# Mutating a nanobody against YjbR

An aromatic surface bordered by charges poses a chemical problem: a binder has to cover the rings and accommodate the polar groups beside them without crowding either. On YjbR, a protein from Actinomycetes, the site lay mostly on beta strands, with the aromatic W27, Y39 and Y71 and the aliphatic L48 alongside E46, E68 and K80. A25 and N26 sat in a neighboring loop.

The target sequence was: MGGADAEAFQRMVMDLPEVEEREHANWVSLKVRGKGFCYLAQDGQEVLLKATREEQEALVAENPAAYEVAYTSGRFGWVKVRLAEVPVDELEELVVEAWRLSAPKRLAVAYLAGRG

The starting nanobody was: QVQLQESGGGLVQAGGSLRLSCAASGRTSSLYIFGWFRQAPGKEREFVAAVYLPPGSTYNADSVKGRFTISRDNAKNTVSLQMNSLKPEDTAVYYCAATNSFVARLDRFNYWGQGTQVTVSS

Here is the predicted structure of the unmutated complex.
Amino acid sequence: MGGADAEAFQRMVMDLPEVEEREHANWVSLKVRGKGFCYLAQDGQEVLLKATREEQEALVAENPAAYEVAYTSGRFGWVKVRLAEVPVDELEELVVEAWRLSAPKRLAVAYLAGRG
Amino acid sequence: QVQLQESGGGLVQAGGSLRLSCAASGRTSSLYIFGWFRQAPGKEREFVAAVYLPPGSTYNADSVKGRFTISRDNAKNTVSLQMNSLKPEDTAVYYCAATNSFVARLDRFNYWGQGTQVTVSS
């Protein structure tokens, strides 16, 4: 029931292979091999998360308190996530998927095979 | 605390080009999206284009796709809108806008310029 927070979010992201975290004035960027897949807002309460267009629609329909359409670009639908409204285990699944969408195929396949 | 000032509007013949600029000043470090909106007489203000500071991508409304290009110059703290192949229906007041939200919706834009008139004659 309890939602996530910035600390839980950053911990789960930093557990992913080859994630590069950088602090900027207005956000924290999280990239894999130069591709951003998540951005943490300055106030630590919201995340911009990469998803497919289909997943973006599903998330917003399922839980509009937690998820909002940020924008769409190509086959991707970026989602604003209110961390406090998302269970930690659900957030982890979304973060791994966002990373997978950005990571090189070989890296993603190797990581996911090892997770079991 | 954030001020936006547009420039570059004017009169142009159909098929012509204009380049709009928007200078941002003040506490710009909290901004996530810059956008251009426009409003024709008697119509609602409508979205034209945006640049999303993370991740750096841009978006254009369908009505201007392929004709307008938004860009940002971080060093000069400016956002520009290159408008090509202009049509009479592009006639409107164009507004620069910015938001401290990740969400690119009209009701989320906190800061607005005064607007610059673009008139496209046939």

All structures here were modeled, and the effects on binding are estimates that no experiment has tested. Numbering runs sequentially along each chain and follows no antibody scheme.

At the start, the binder's CDR1 loop met target N26, CDR2 lay against W27, Y39 and Y71, and CDR3 reached L48, E68 and K80. Each mutant was compared with the parent sequence, meaning the best design up to that point. All mutated positions belong to the binder.

## Y32L

In CDR1, Y32 rested against target N26 and W27 and hydrogen-bonded to the N26 backbone. Y32L outperformed the starting design in silico and became the parent sequence.

Leucine kept the packing without the hydrogen bond. Binder T28 replaced S29 as a backbone partner of N26, Y52 gained packing and a hydrogen bond at target A70, and P55 left target W78. The smaller side chain may have let the loops settle more favorably.

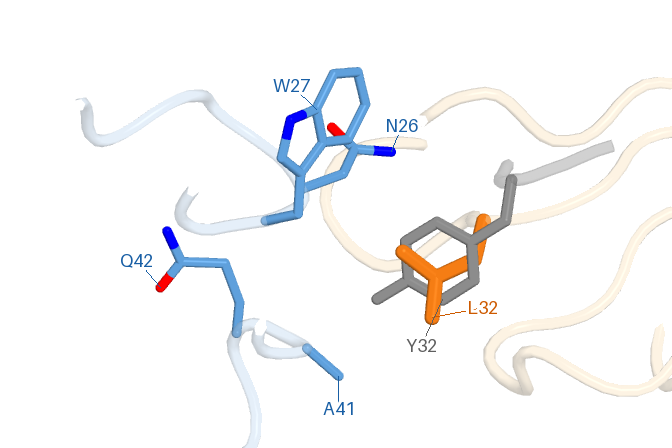
Y32L is shown near N26 and W27, with the old side chain gray, the new one orange and target residues blue. These views use one predicted model apiece and draw its polar contacts as dashes; the description keeps to bonds found in a majority of the models.

## P55Y

P55, in CDR2, lay against the rings of target Y39 and Y71. With tyrosine there, the mutant underperformed badly in silico and was discarded.

No reliable binding geometry emerged. Proline is compact and restricts the backbone, so tyrosine may have both crowded the target's rings and loosened the loop.

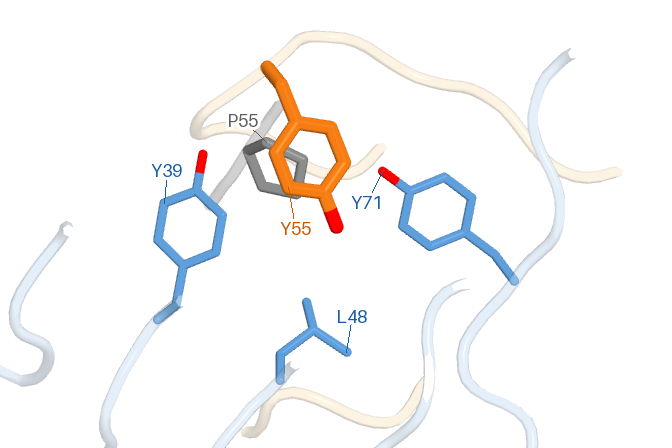
P55Y is shown with target Y39, L48 and Y71.

## P54I+S101K

P54 of CDR2 contacted target W27 and Y39, while S101 of CDR3 hydrogen-bonded to target E46. The double mutant greatly underperformed the parent sequence in silico and was dropped.

Its placement on the target was uncertain. Lysine complements glutamate in charge but is much longer than serine, and isoleucine adds branched bulk. Either could have spoiled the fit.

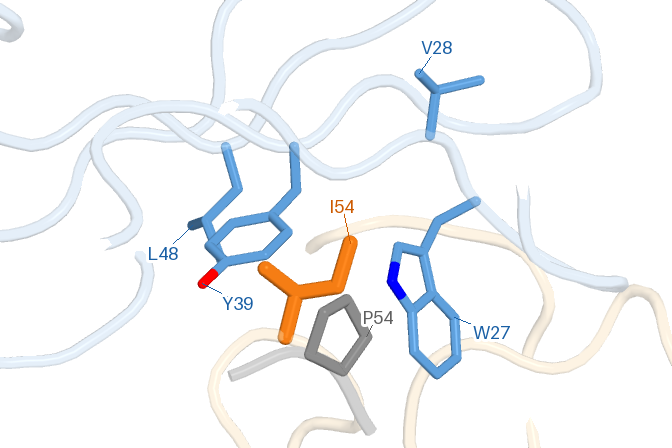
P54I is shown near target W27 and Y39, with the mutant overlaid on the parent's pose.

## S29P+L32H

Within CDR1, S29 only grazed target A25 and N26, and L32 leaned on N26 and W27. In silico, this pair underperformed by a wide margin, so neither mutation was kept.

The complex could not be modeled with confidence. Proline may have distorted the loop, or polar histidine may have suited W27 less well than leucine did.

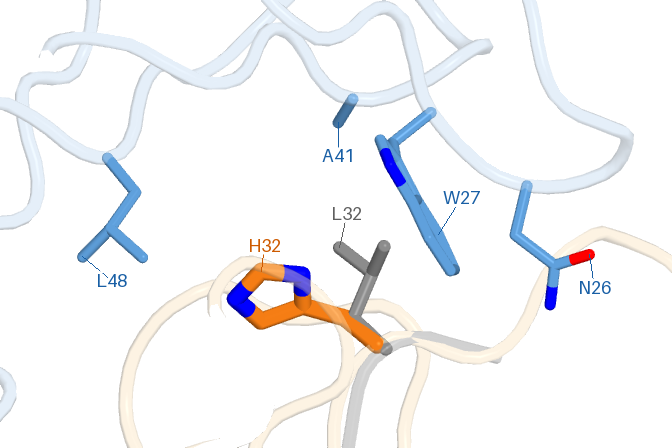
L32H is shown near target N26 and W27, with the mutant overlaid on the parent's pose.

## S101N

This mutation changed only S101, the hydrogen-bond partner of target E46. The mutant heavily underperformed in silico and was set aside.

No dependable pose was found. Asparagine can also donate a hydrogen bond, but its amide is larger and reaches farther than serine's hydroxyl. The position seemed to need a particular size and geometry as well as polarity.

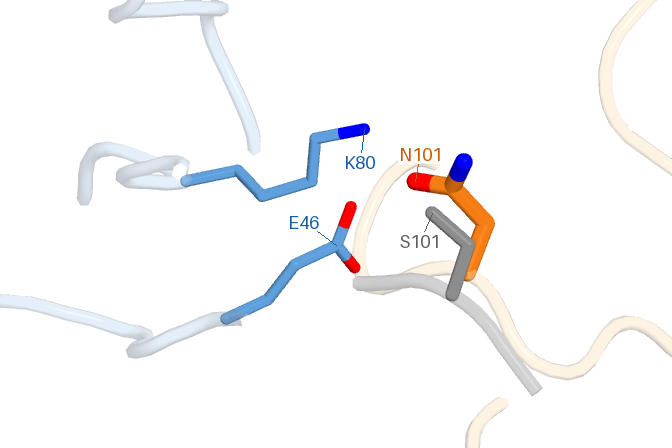
S101N is shown with target E46 and K80.

## S29T+F34Y

S29 brushed target A25 and N26, and F34, also in CDR1, had no persistent contact with the target. Together the mutations outperformed the parent sequence in silico, and both were carried forward.

T29 still touched the target only lightly, and Y34 made no lasting contact. The contacts did not explain the gain, nor could it be assigned to either mutation.

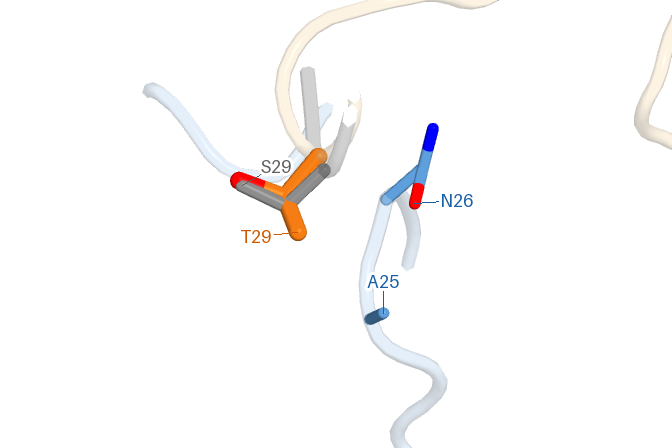
S29T is shown with target A25 and N26.

## L53F+R108Y

L53 of CDR2 sat against target W27. R108 of CDR3 formed a salt bridge with target E68 but also lay near the positive charge of K80. The combination underperformed severely in silico and was not retained.

F53 still met W27, and Y108 packed against E68 and hydrogen-bonded to it. Elsewhere, binder Y52 lost its packing on A70, S57 its hydrogen bond to Y71, and F102 its backbone hydrogen bond to E46. Such scattered losses suggested that the binder had shifted, though either mutation could have been responsible.

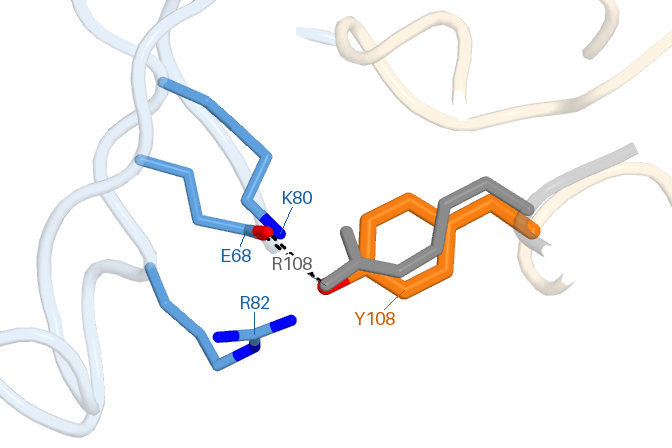
R108Y is shown with target E68, K80 and R82.

## Y52L

Y52, in CDR2, covered target A70 and Y71 and hydrogen-bonded to the A70 backbone. The leucine mutant underperformed in silico, so tyrosine stayed.

L52 reached Y71 but lost A70, and the backbone hydrogen bond from binder F102 to E46 also disappeared. Tyrosine probably suited this spot because its ring provided packing while its hydroxyl reached the target's main chain.

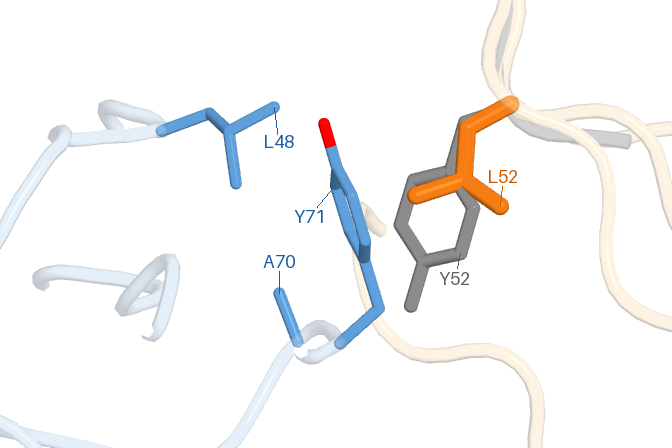
Y52L is shown with target L48, A70 and Y71.

## S101Y+R105H

Both CDR3 residues engaged target glutamates, S101 through a hydrogen bond to E46 and R105 through a salt bridge to E68. The mutant underperformed sharply in silico and was abandoned.

The model offered no trustworthy arrangement. A bulky residue at 101 fitted the pattern of earlier losses there, but histidine, shorter than arginine and mostly neutral, could also have given up the salt bridge.

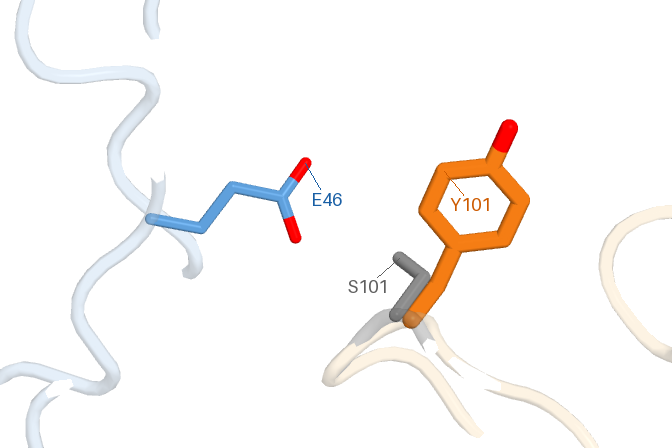
S101Y is shown with target E46.

## Y52F+F102D

Y52 lay on target A70 and Y71 and hydrogen-bonded to the A70 backbone. F102 of CDR3 nestled among target Y39, A41, E46, V47, L48 and K80, with a backbone hydrogen bond to E46. Changing both gave a mutant that greatly underperformed in silico and went no further.

Its pose was unresolved. Phenylalanine lacks the hydroxyl of Y52, while aspartate would put a negative charge in a largely nonpolar patch beside E46. Both were plausible costs.

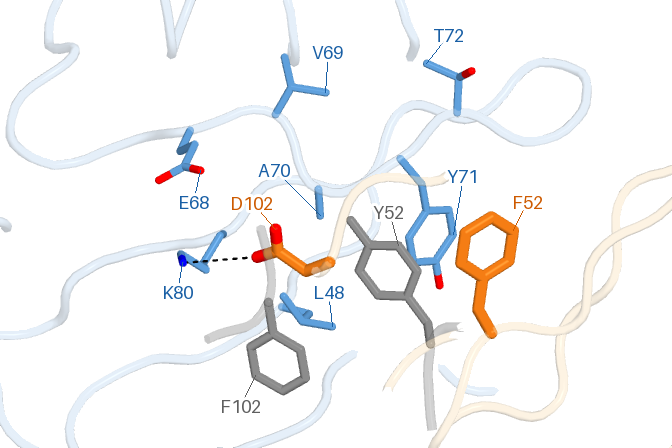
Y52F+F102D is shown with target residues including L48, A70, Y71 and K80.

## V103Q

V103, in CDR3, was tucked against target E68 and K80. Glutamine underperformed valine by a large margin in silico, leaving the parent sequence unchanged.

No convincing complex was obtained. Charged neighbors might seem to invite a polar partner, but glutamate and lysine also have hydrocarbon stems, which a compact valine may have covered better.

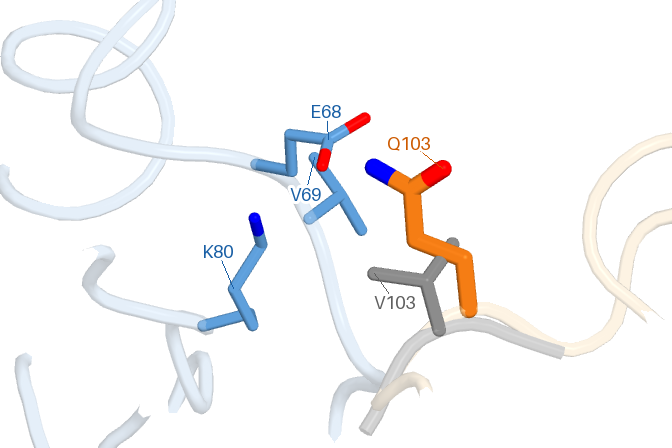
V103Q is shown near target E68, V69 and K80, with the mutant overlaid on the parent's pose.

## P54M

Here P54, which contacted target W27 and Y39, was changed alone. The mutant strongly underperformed in silico and was rejected.

It could not be placed reliably on the target. Methionine is nonpolar and often packs well on aromatic rings, so its length, or the loss of proline's backbone restraint, was a likelier problem than polarity.

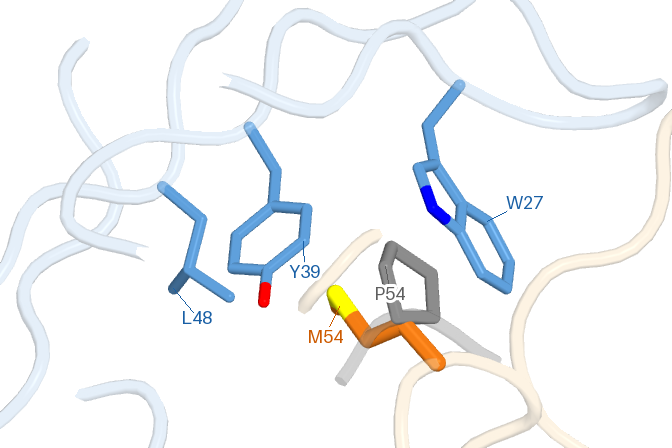
P54M is shown with target W27, Y39 and L48.

## S57V

S57 of CDR2 both touched target Y71 and hydrogen-bonded to it. S57V outperformed the parent sequence in silico and took its place.

Valine kept the packing and gave up the hydrogen bond. An exposed hydrogen bond competes with water and may be worth little, so more nonpolar surface against the ring was plausibly the better trade.

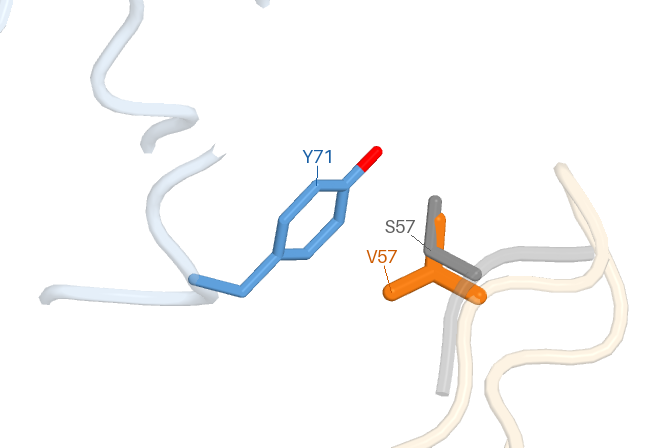
S57V is shown with target Y71.

## R108K

R108 paired with target E68 while sitting close to K80. In silico, the lysine mutant performed about as well as the parent sequence, and arginine remained.

K108 preserved both the salt bridge and the nearness to a like charge. The balance of attraction and repulsion had probably changed little.

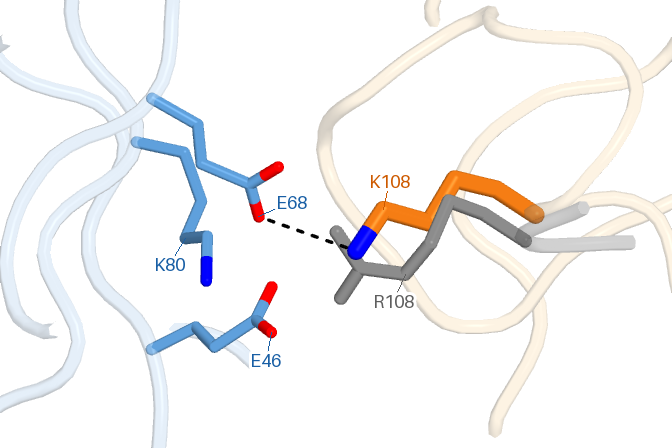
R108K is shown with target E46, E68 and K80.

## L31M+R105P

L31 of CDR1 made a backbone hydrogen bond to target N26, and R105 was salt-bridged to target E68. This mutant underperformed drastically in silico, and both mutations were dropped.

The binding geometry was uncertain. Methionine could in principle keep a backbone bond, whereas proline removes the charge and constrains CDR3. That made R105P the likelier cause, although it was not tested alone.

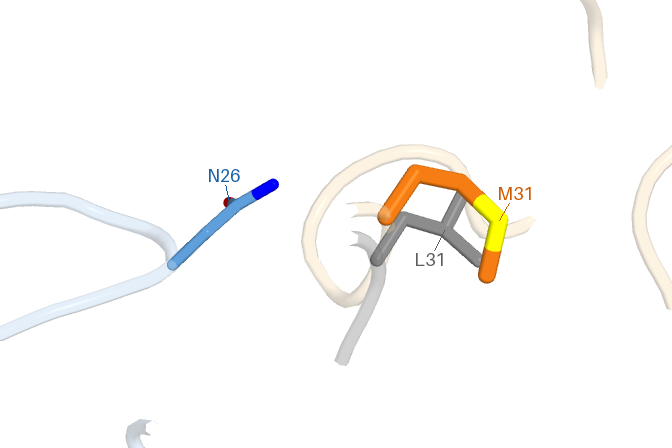
L31M is shown with target N26.

## L31E+F102L

L31 met target N26 through its backbone, and F102 filled the patch around target Y39, A41, V47 and L48. The pair substantially underperformed in silico and was not adopted.

No credible pose emerged. Leucine is nonpolar but may have been unable to replace the broad, flat ring of F102. The new charge at 31 could also have contributed.

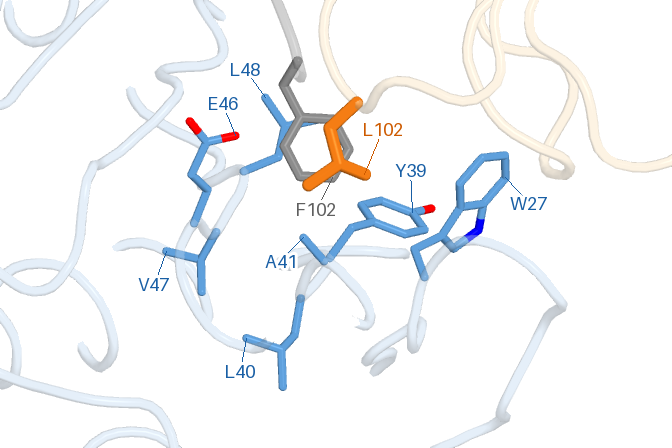
F102L is shown with target residues including Y39, A41, V47 and L48.

## L31F+P54G

These mutations replaced L31, the backbone partner of target N26, and P54, which rested on target W27 and Y39. The result was roughly a tie in silico, so the parent sequence stood.

F31 kept the backbone bond, G54 only skimmed the rings, and binder P55 gained contact with target L48. Set beside P54M, this suggested that position 54 tolerated shrinking better than growing, though F31 might have offset a cost.

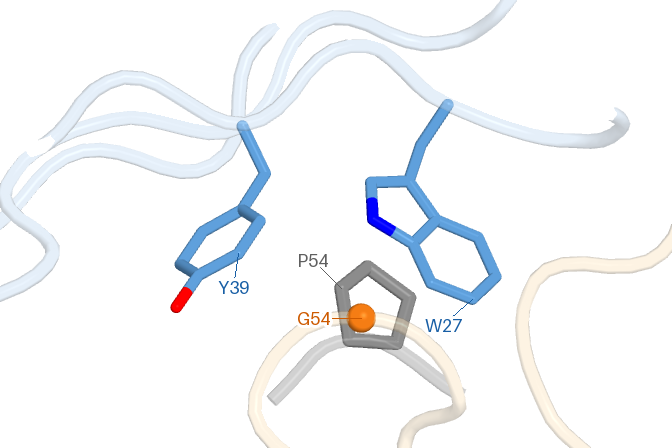
P54G is shown with target W27 and Y39.

## L53V

L53 lay against target W27. Shortening it to valine produced a mutant that underperformed markedly in silico, and leucine was retained.

V53 still touched W27, and binder T29 even gained a backbone hydrogen bond to N26, so the contacts did not account for the large drop. With L53F also part of a losing mutant, leucine's particular shape may have mattered.

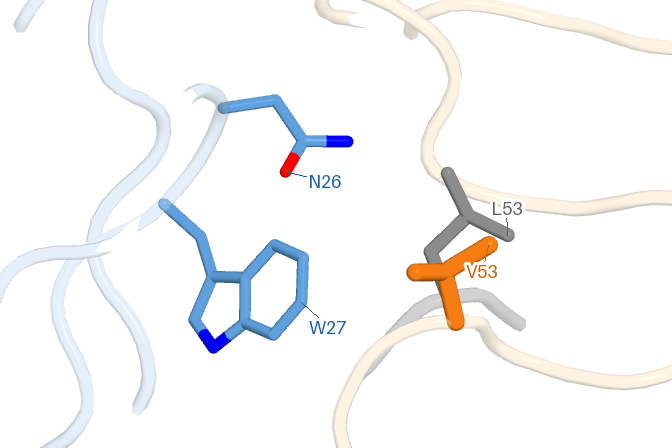
L53V is shown with target N26 and W27.

## Y59H+R108Y

Y59, in CDR2, leaned on target Y71 and hydrogen-bonded to the T72 backbone. R108 still bridged to target E68 near K80. The double mutant outperformed the parent sequence in silico, and both mutations were kept.

H59 retained Y71 but lost the bond to T72. Y108 packed against E68 and hydrogen-bonded to it, perhaps helping by engaging the glutamate without repelling K80. Neither mutation could be credited alone. The result did point toward L53F as the problem in L53F+R108Y, although the parent sequence had changed since then.

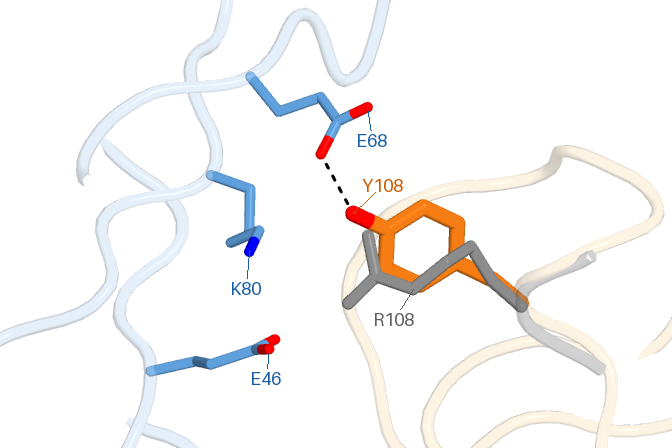
R108Y is shown with target E46, E68 and K80.

## The resulting design

The best design carried S29T+Y32L+F34Y+S57V+Y59H+R108Y. It far outperformed the starting nanobody in silico, and its interface was predicted with confidence.

Its sequence was: QVQLQESGGGLVQAGGSLRLSCAASGRTTSLLIYGWFRQAPGKEREFVAAVYLPPGVTHNADSVKGRFTISRDNAKNTVSLQMNSLKPEDTAVYYCAATNSFVARLDYFNYWGQGTQVTVSS

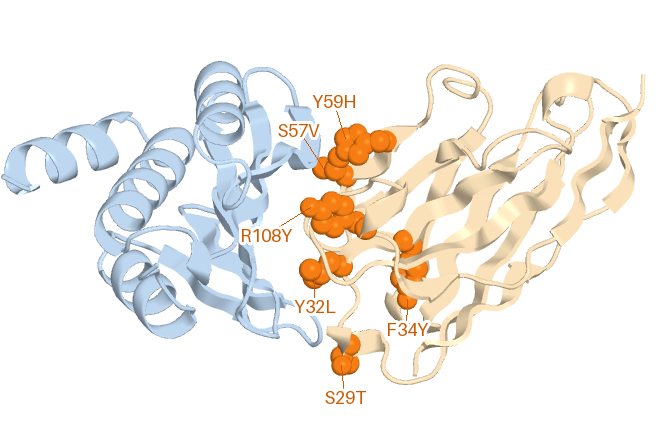
The final complex is shown with the target pale blue, the binder pale orange and the side chains that differ from the start as orange spheres.

## What YjbR wants from a binder

The predictions favored close-fitting nonpolar side chains on the target's aromatic face: binder L53 on W27, P54 on W27 and Y39, P55 on Y39 and Y71, and V57 on Y71. Tyrosine was preferred at 52, where it both packed and bonded to the A70 backbone, and histidine at 59 also contacted Y71. At target N26, the hydrogen bonds came from the backbone of binder T28 and L31, and leucine was favored over tyrosine at 32.

In CDR3, the models favored a small hydroxyl at 101 for target E46 and a compact nonpolar residue at 103 against E68 and K80. F102 made the broadest contact, and R105 supplied a salt bridge to E68. Both appeared worth preserving, though they were changed only in double mutants. Position 108 could engage E68 with arginine, lysine or neutral tyrosine.

The predictions argued against larger side chains at 54, 55 and 101, a long polar one at 103, and replacing L53 or Y52. Hydrogen bonds at 32 and 57 were dispensable in the models, which seemed to reward fit more than added polarity.